# Fitting a helical minibinder to a glyoxalase surface

This site on the glyoxalase of *Nibricoccus aquaticus* combines an exposed hydrophobic patch, largely on β-strands, with a nearby lysine-rich helical region. A binder must cover the nonpolar side chains while accommodating the charges and hydrogen-bonding groups around them.

Target sequence: MEPLSERPVCRGEPSSLMITYKEIAFTAYAVTNIKKARTFYEGVLCLKPARELGKNFVEYDLGNGTLSVGCAPKMWPPSKKGTVAALEVKDFDGALEHLKKKKIKSALGPFDSPMCRMVGVRDPDGNMIVLHQRKSAAEKKAALEQAKEKTAVKKKVGGVK

Starting binder: SSERARKLAEAQRIAAELKNPENFERIARTVGASRSDFSEEDIFNARLIFIIMYMDADGVDPEDIFAMAIDLIRQRNEQKAAQ

Predicted complex (target, then binder):
Amino acid sequence: MEPLSERPVCRGEPSSLMITYKEIAFTAYAVTNIKKARTFYEGVLCLKPARELGKNFVEYDLGNGTLSVGCAPKMWPPSKKGTVAALEVKDFDGALEHLKKKKIKSALGPFDSPMCRMVGVRDPDGNMIVLHQRKSAAEKKAALEQAKEKTAVKKKVGGVK
Amino acid sequence: SSERARKLAEAQRIAAELKNPENFERIARTVGASRSDFSEEDIFNARLIFIIMYMDADGVDPEDIFAMAIDLIRQRNEQKAAQ
């Protein structure tokens, strides 16, 4: 019996007809003061620095991805309305308690949606980072059914009044 | 994964279309709200919540997801007003 084809690495198959991808190599935030940023990302978000590229660029390894912070404000300014990284936490309630202990005000939520729980915070330059926890397929299905039932009841009650 | 990267790009494209005031108003009305009930920050946050939810959704109409995002913000605003 011959074994099935084995791929030696977890990477995407090249496609002759389109761009193919392996992974997101990193997501990067622009900051204006690297020391203040590191206090936030390491002290508040509890991220561990994995690599420093000179004095002005830090990489944080999340196991399955990299979050980077770079300081070059004349060429690369931060944004309050730019792209957002959503970092998957293991314990969402624990994350909320930690933010409370650190006196960090949420900039978004916290929210409990049918798909996930989320809370957004801002770094010292206003970049938003979201702490996120996915719901299971069963949880999402139940939450969506419950949301549909509540909407139908609202329409009936609102129409009478 | 490359599938998630493509999904994120689609979410961002849809969120850009939903920035249009007429699109926002139309969808807000499905949850009993109006665009005028929301600050510009609320509108930005609704689009952000939409992207986040869309990345986790499967087989759900994007406009229903955006309606849920708007409704989350509406409920939070009503809670604050009741304090």

All interfaces here are computer models, and their effects on binding are predicted rather than measured.

In the starting binder, Leu48, Ile49, Ile52 and Met53 of helix 3 cover a patch that includes target Leu108, Phe111, Met115 and Met118. Binder Asp56 makes polar contacts with target His132, Arg134 and Lys140, while helix 4 contributes Met68, Leu72 and Arg76. Each design is built on and compared with the template, meaning the best design so far.

## 1. Positions 68, 72 and 76

M68Y/L72F/R76L makes the binder much less likely to bind, by the model. In the template, Met68 touches target Pro114 and Leu144, Leu72 meets target Phe111 and Ser113, and Arg76 hydrogen-bonds to the backbone of target Gly109. The variant has no reliable placement. The new rings may crowd the surface, and a leucine side chain cannot make that hydrogen bond.

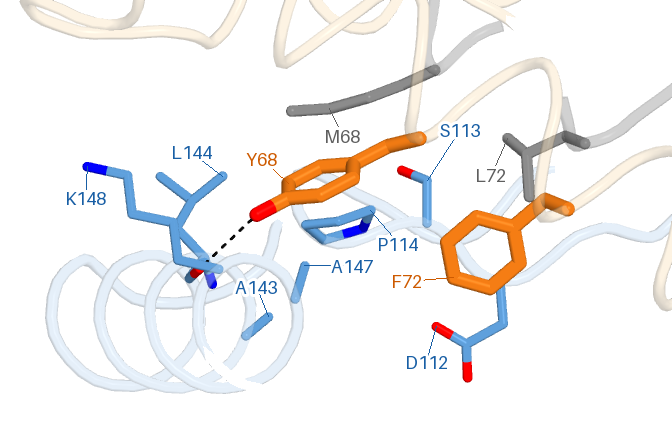
M68Y/L72F near target Ser113, Pro114 and Leu144, with old side chains gray, new ones orange and target residues blue. Here and below, any dashes link polar atoms that lie close in one sampled model; the discussion ignores those that don't recur across predictions.

## 2. Positions 49, 53 and 72

I49A/M53E/L72A is computed to be strongly unfavorable. Template Ile49 and Leu72 both lie against target Phe111, and Met53 rests on target Ser113 and Met115. No dependable complex emerges. The two alanines plausibly remove too much packing, but their effect cannot be separated from that of the glutamate.

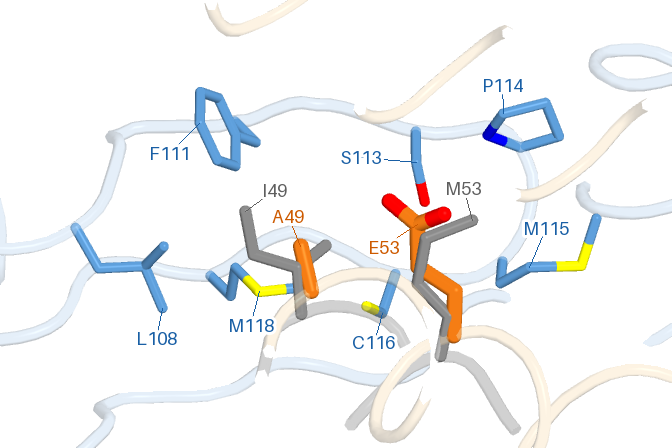
M53E and I49A beside target Leu108, Phe111, Ser113, Met115 and Met118.

## 3. Positions 2, 57 and 76

With S2E/A57E/R76N, the model finds binding less likely. Binder Asn76 still touches target Phe111 but loses the Gly109 hydrogen bond, perhaps for lack of reach. Binder Glu2 leaves target Tyr21, whereas Glu57 stays against target Met115. Binder Leu48 also loses target Leu108 and Met128, so the cost may be shared.

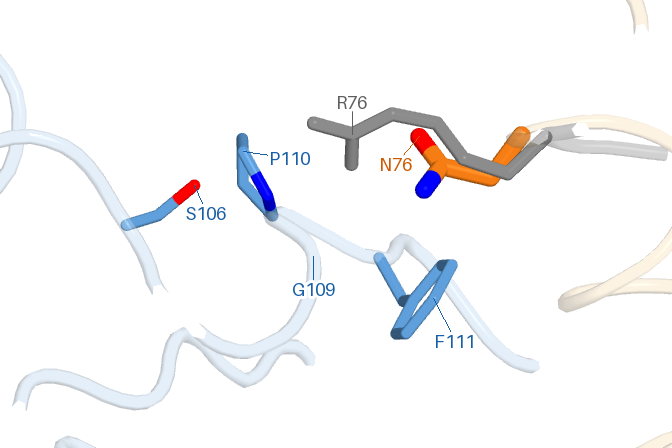
R76N beside target Gly109, Pro110 and Phe111.

## 4. Positions 45, 52, 57 and 74

The computed effect of N45S/I52T/A57P/R74E is very unfavorable. Template Asn45 contacts target Leu108, and Ile52 sits on target Met118 and Val130. With the variant's position uncertain, explanations are tentative: threonine may weaken nonpolar packing, and proline may distort the loop after helix 3. Any benefit from reversing the charge near target Lys154 is insufficient.

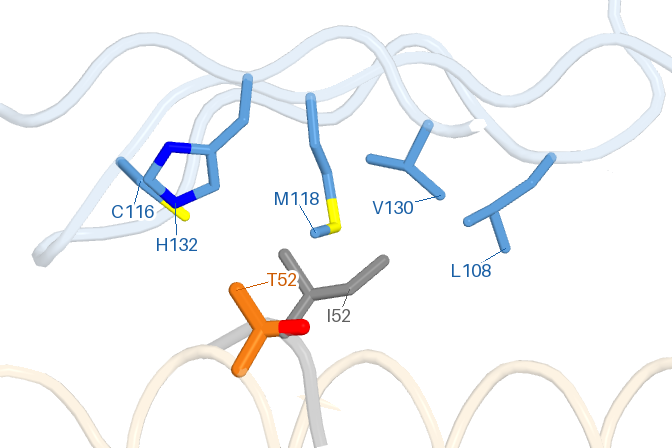
I52T near target Met118, Val130 and His132.

## 5. Positions 52, 53 and 72

The I52V/M53K/L72I design is far less likely to bind, by the model, and finds no convincing orientation. Valine shortens the side chain facing target Val130, lysine puts a positive charge by target Met115, and isoleucine changes the branching against target Phe111. Any of these could disturb the fit.

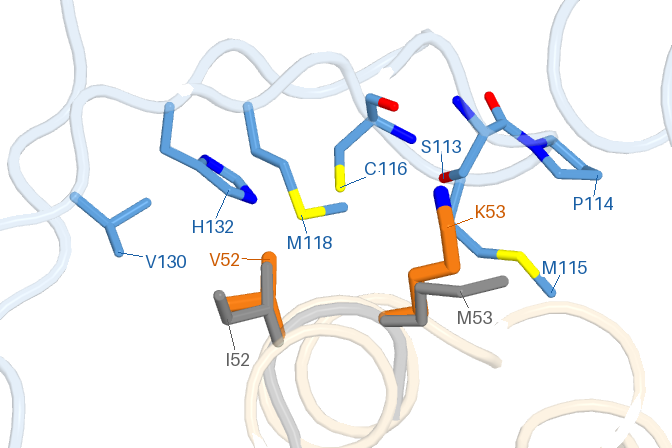
M53K and I52V overlaid on the template's pose, near target Ser113, Met115, Met118 and Val130.

## 6. Positions 49, 64 and 76

I49T/D64E/R76Q is computed to be favorable, and this design becomes the template. Binder Thr49 gives up target Leu108 but keeps Phe111 and Met118. Binder Gln76 preserves the hydrogen bond to target Gly109, Glu64 grazes target Lys148, and Ile73 now reaches target Phe111. Shedding a positive charge while retaining the bond may suit this lysine-rich site, although no substitution is tested alone.

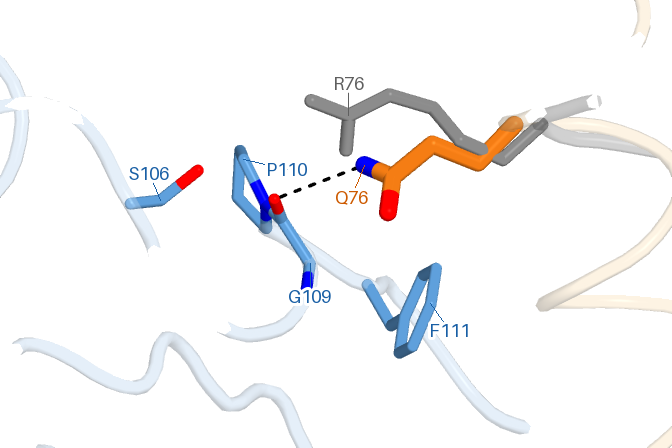
R76Q beside target Gly109, Pro110 and Phe111.

## 7. Positions 31, 45, 49 and 56

By the model, V31D/N45V/T49V/D56M makes binding much less likely. Template Asp56 hydrogen-bonds to target His132, an interaction that methionine is poorly equipped to replace. The valines also alter binder residues facing target Leu108 and Phe111. No trustworthy arrangement is available to distinguish these effects.

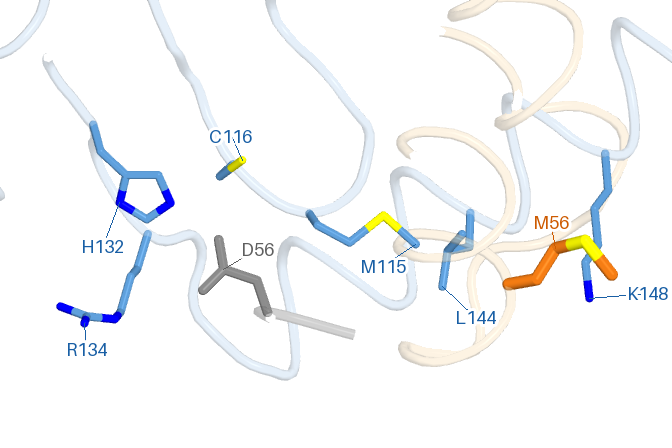
D56M superimposed on the template's pose, near target Met115, His132 and Arg134.

## 8. Positions 52, 53 and 56

I52E/M53R/D56L is strongly unfavorable in the computation, which yields no settled complex. Glutamate replaces the isoleucine covering target Met118 and Val130, where burying a charge is probably costly. Arginine adds bulk and charge by target Met115, and leucine removes the carboxylate facing target His132.

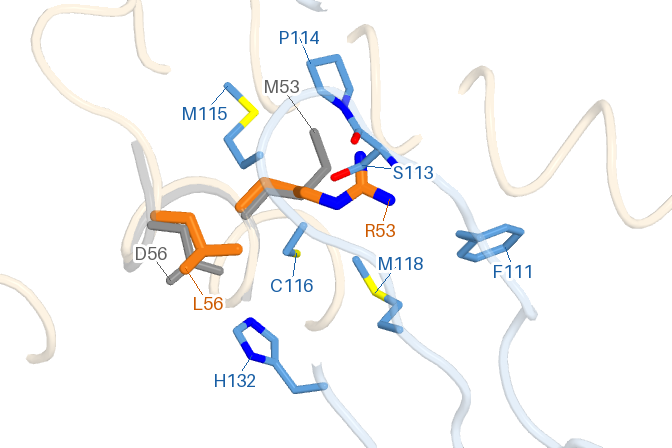
M53R and D56L overlaid on the template's pose, near target Ser113, Met115 and His132.

## 9. Positions 45, 64 and 72

The model rates N45D/E64Q/L72Q less likely to bind. Binder Gln72 keeps target Phe111 and adds a hydrogen bond to the Asp112 backbone, while binder Asp45 remains on target Leu108. However, binder Gln64 loses the light contact with target Lys148, and Gln76 loses its packing against target Gly109. The new bond may not repay the cost of stripping water from an amide.

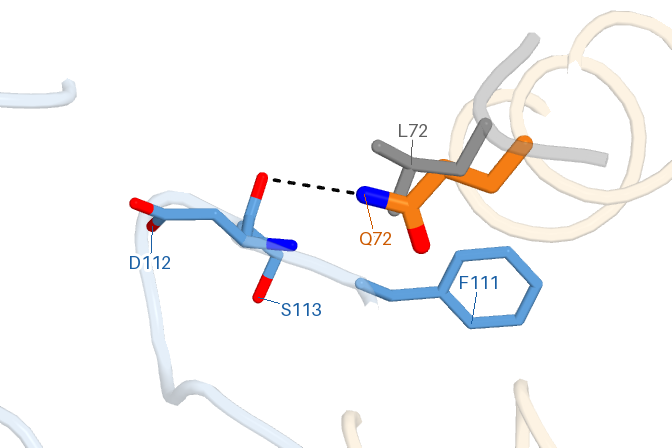
L72Q beside target Phe111, Asp112 and Ser113.

## 10. Positions 31, 65 and 73

V31D/I65F/I73S is computed to be highly unfavorable. Binder Phe65 retains target Met115 and gains Leu144, binder Asp31 brushes target Lys154, and Ser73 keeps only a trace of the contact with target Phe111. These modest shifts do not explain so large a loss. Replacing three aliphatic residues may instead upset the binder's own core.

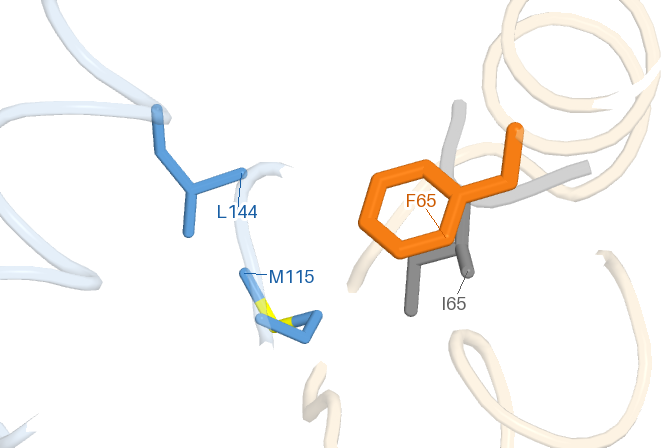
I65F near target Met115 and Leu144.

## 11. Positions 48, 60 and 76

L48M/V60E/Q76P lowers the modelled likelihood of binding. Binder Met48 keeps target Val84 but loses Leu108 and Met128, while binder Glu60 adds target Leu144. Binder Pro76 abandons target Gly109 and Phe111 altogether and, lacking a backbone NH, may also disrupt helix 4.

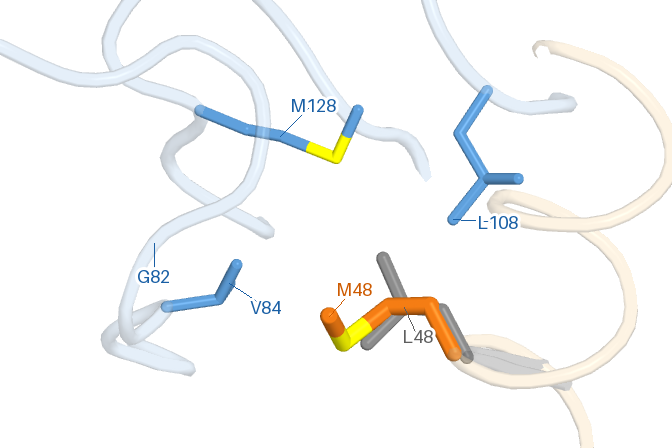
L48M near target Val84, Leu108 and Met128.

## 12. Positions 44, 48 and 53

F44E/L48I/M53E is more likely to bind, by the model, and all three substitutions enter the template. Binder Glu53 keeps methionine's contacts with target Ser113 and Met115 and adds a hydrogen bond to Ser113. That bond may offset some lost packing: binder Glu44 leaves target Lys81, Ile48 retains only target Met128, and Ile65 leaves target Met115. M53E also occurs in design 2, so the alanines now look the likelier cause of that loss, although the backgrounds differ.

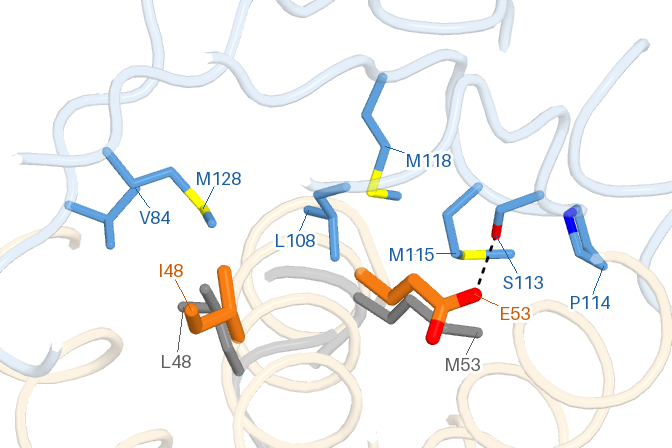
M53E and L48I with target Val84, Ser113, Met115 and Met128.

## 13. Positions 2, 6 and 56

For S2A/R6K/D56T, the computed effect is strongly unfavorable, with no well-defined complex. Neither Ser2 nor Arg6 of the template contacts the target consistently, so suspicion falls on position 56. Threonine is neutral and β-branched, and may be unable to reproduce aspartate's hydrogen bond to target His132.

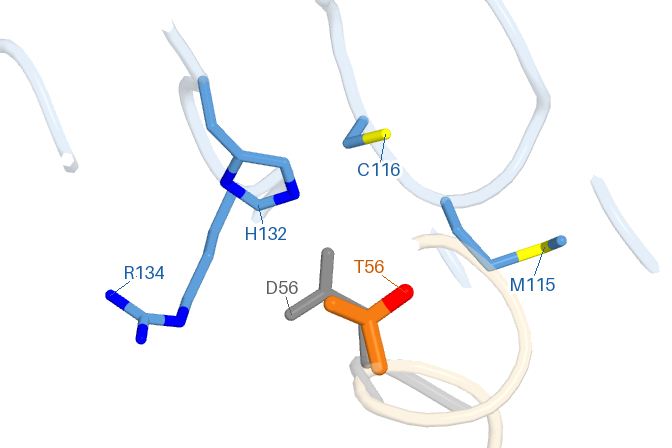
D56T near target Met115, His132 and Arg134.

## 14. Positions 49, 71 and 76

T49Y/D71Y/Q76Y leaves the design far less likely to bind, by the model, which cannot place it reliably. Template Thr49 fits against target Phe111 and Met118, where tyrosine may be too large. The other tyrosines replace an acid with no lasting contact and the glutamine bonded to target Gly109.

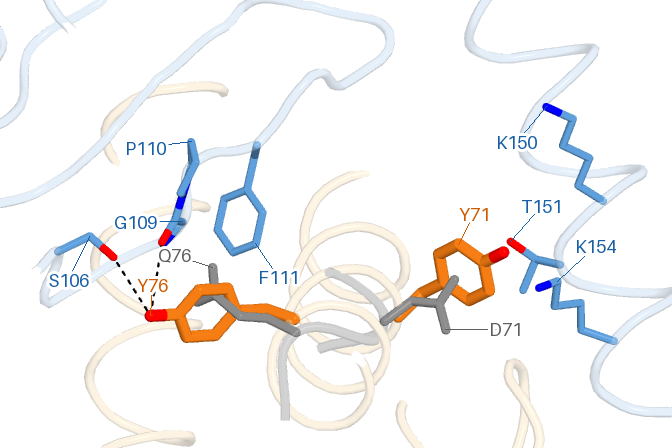
Q76Y and D71Y with target Gly109, Phe111, Lys150 and Lys154.

## 15. Positions 4, 30, 52 and 76

R4A/T30L/I52W/Q76R is computed to be very unfavorable, and its binding geometry is unresolved. Template Arg4 and Thr30 make no persistent target contact, and Arg76 is accommodated in the starting binder. The leading suspect is therefore Trp52, probably too bulky for the space against target Met118 and Val130.

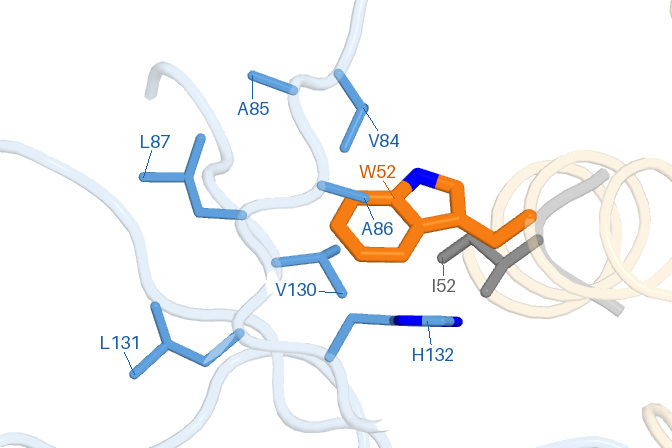
I52W superimposed on the template's pose, near target Val84, Val130 and His132.

## 16. Positions 30, 49 and 64

With T30D/T49W/E64Q, binding is much less likely in the model, and no credible placement results. As in design 14, a large ring replaces the threonine against target Phe111 and Met118, suggesting limited room. Removing the acid near target Lys148 or placing aspartate in helix 2 may also contribute.

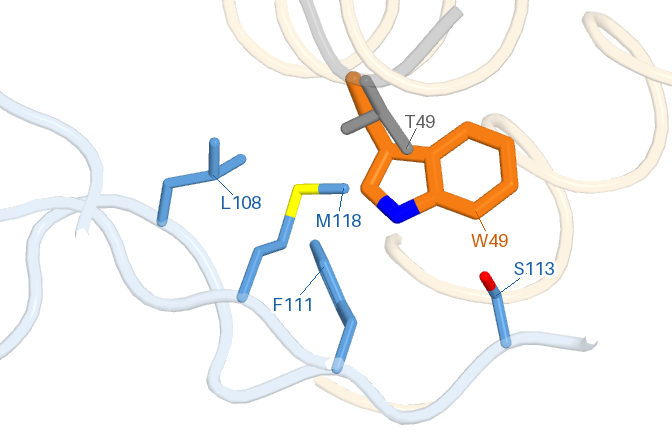
T49W near target Leu108, Phe111 and Met118.

## 17. Positions 8, 16, 75 and 80

L8Q/A16D/Q75E/K80R has a favorable computed effect and supplies the new template. Where binder Gln75 only skims target Lys150, Glu75 forms a salt bridge. Binder Arg80 lightly meets target Ser106 and Gly109, binder Gln8 and Asp16 stay off the interface, and Ala57 loses target Met115. Charge pairing is the most apparent explanation for the gain.

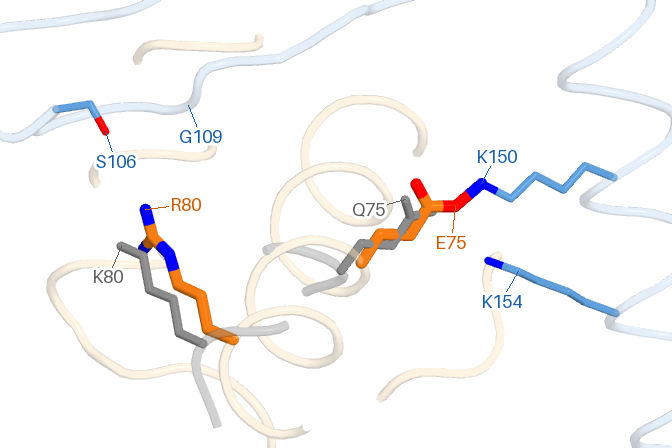
Q75E and K80R with target Ser106, Gly109, Lys150 and Lys154.

## 18. Positions 1, 75 and 76

S1G/E75Q/Q76V is computed to be unfavorable. The bridge from binder Glu75 to target Lys150 disappears, as do those from binder Asp71 to target Lys150 and Lys154. Binder Val76 keeps target Phe111 but loses the Gly109 bond, and binder Gly1 drops a faint contact with target Lys22. The lost polar interactions probably outweigh any relief as binder Arg74 separates from target Lys150.

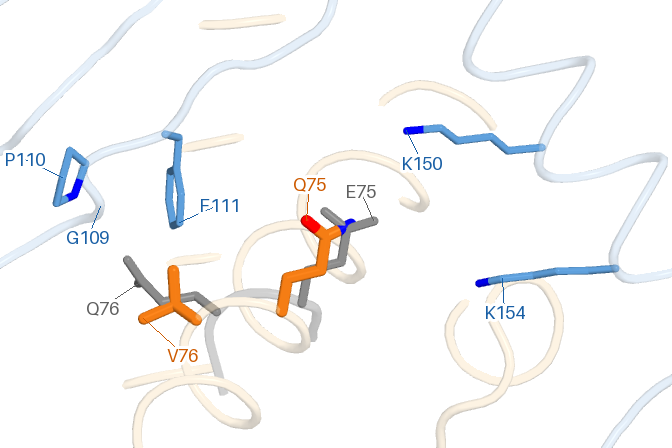
Q76V and E75Q with target Gly109, Phe111, Lys150 and Lys154.

## What the target asks of a binder

Design 17 is the best overall and is much more likely to bind than the starting binder, by the model. It carries L8Q/A16D/F44E/L48I/I49T/M53E/D64E/Q75E/R76Q/K80R.

Final binder: SSERARKQAEAQRIADELKNPENFERIARTVGASRSDFSEEDIENARITFIIEYMDADGVDPEEIFAMAIDLIREQNEQRAAQ

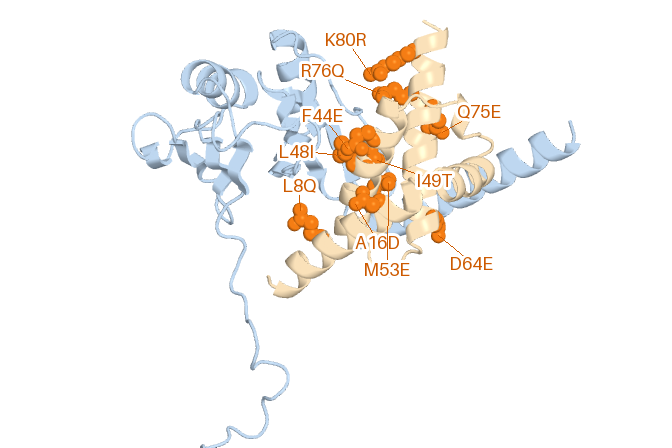
The final complex, with the target pale blue, the binder pale orange and side chains that differ from the start as orange spheres.

Because the substitutions come in groups, individual preferences remain inferences. The predictions favor a center of modestly sized side chains: binder Ile48 on target Val84 and Met128, Thr49 on target Phe111 and Met118, and Ile52 on target Met118 and Val130. Helix 4 extends this packing with Met68 on target Pro114 and Leu144, and with Leu72 and Ile73 on target Phe111.

Around that center, the predictions favor hydrogen bonds from binder Glu53 to target Ser113, Asp56 to target His132, and Asn45 and Gln76 to the backbones of target Ala107 and Gly109, respectively. Acids at binder positions 71 and 75 complement the target's Lys150 and Lys154 region.

The predictions argue against large rings at binder positions 49 and 52, smaller or polar replacements at 52, 72 and 73, positive charge at 53, replacing Asp56, and side chains at 76 that give up the hydrogen bond to the target backbone.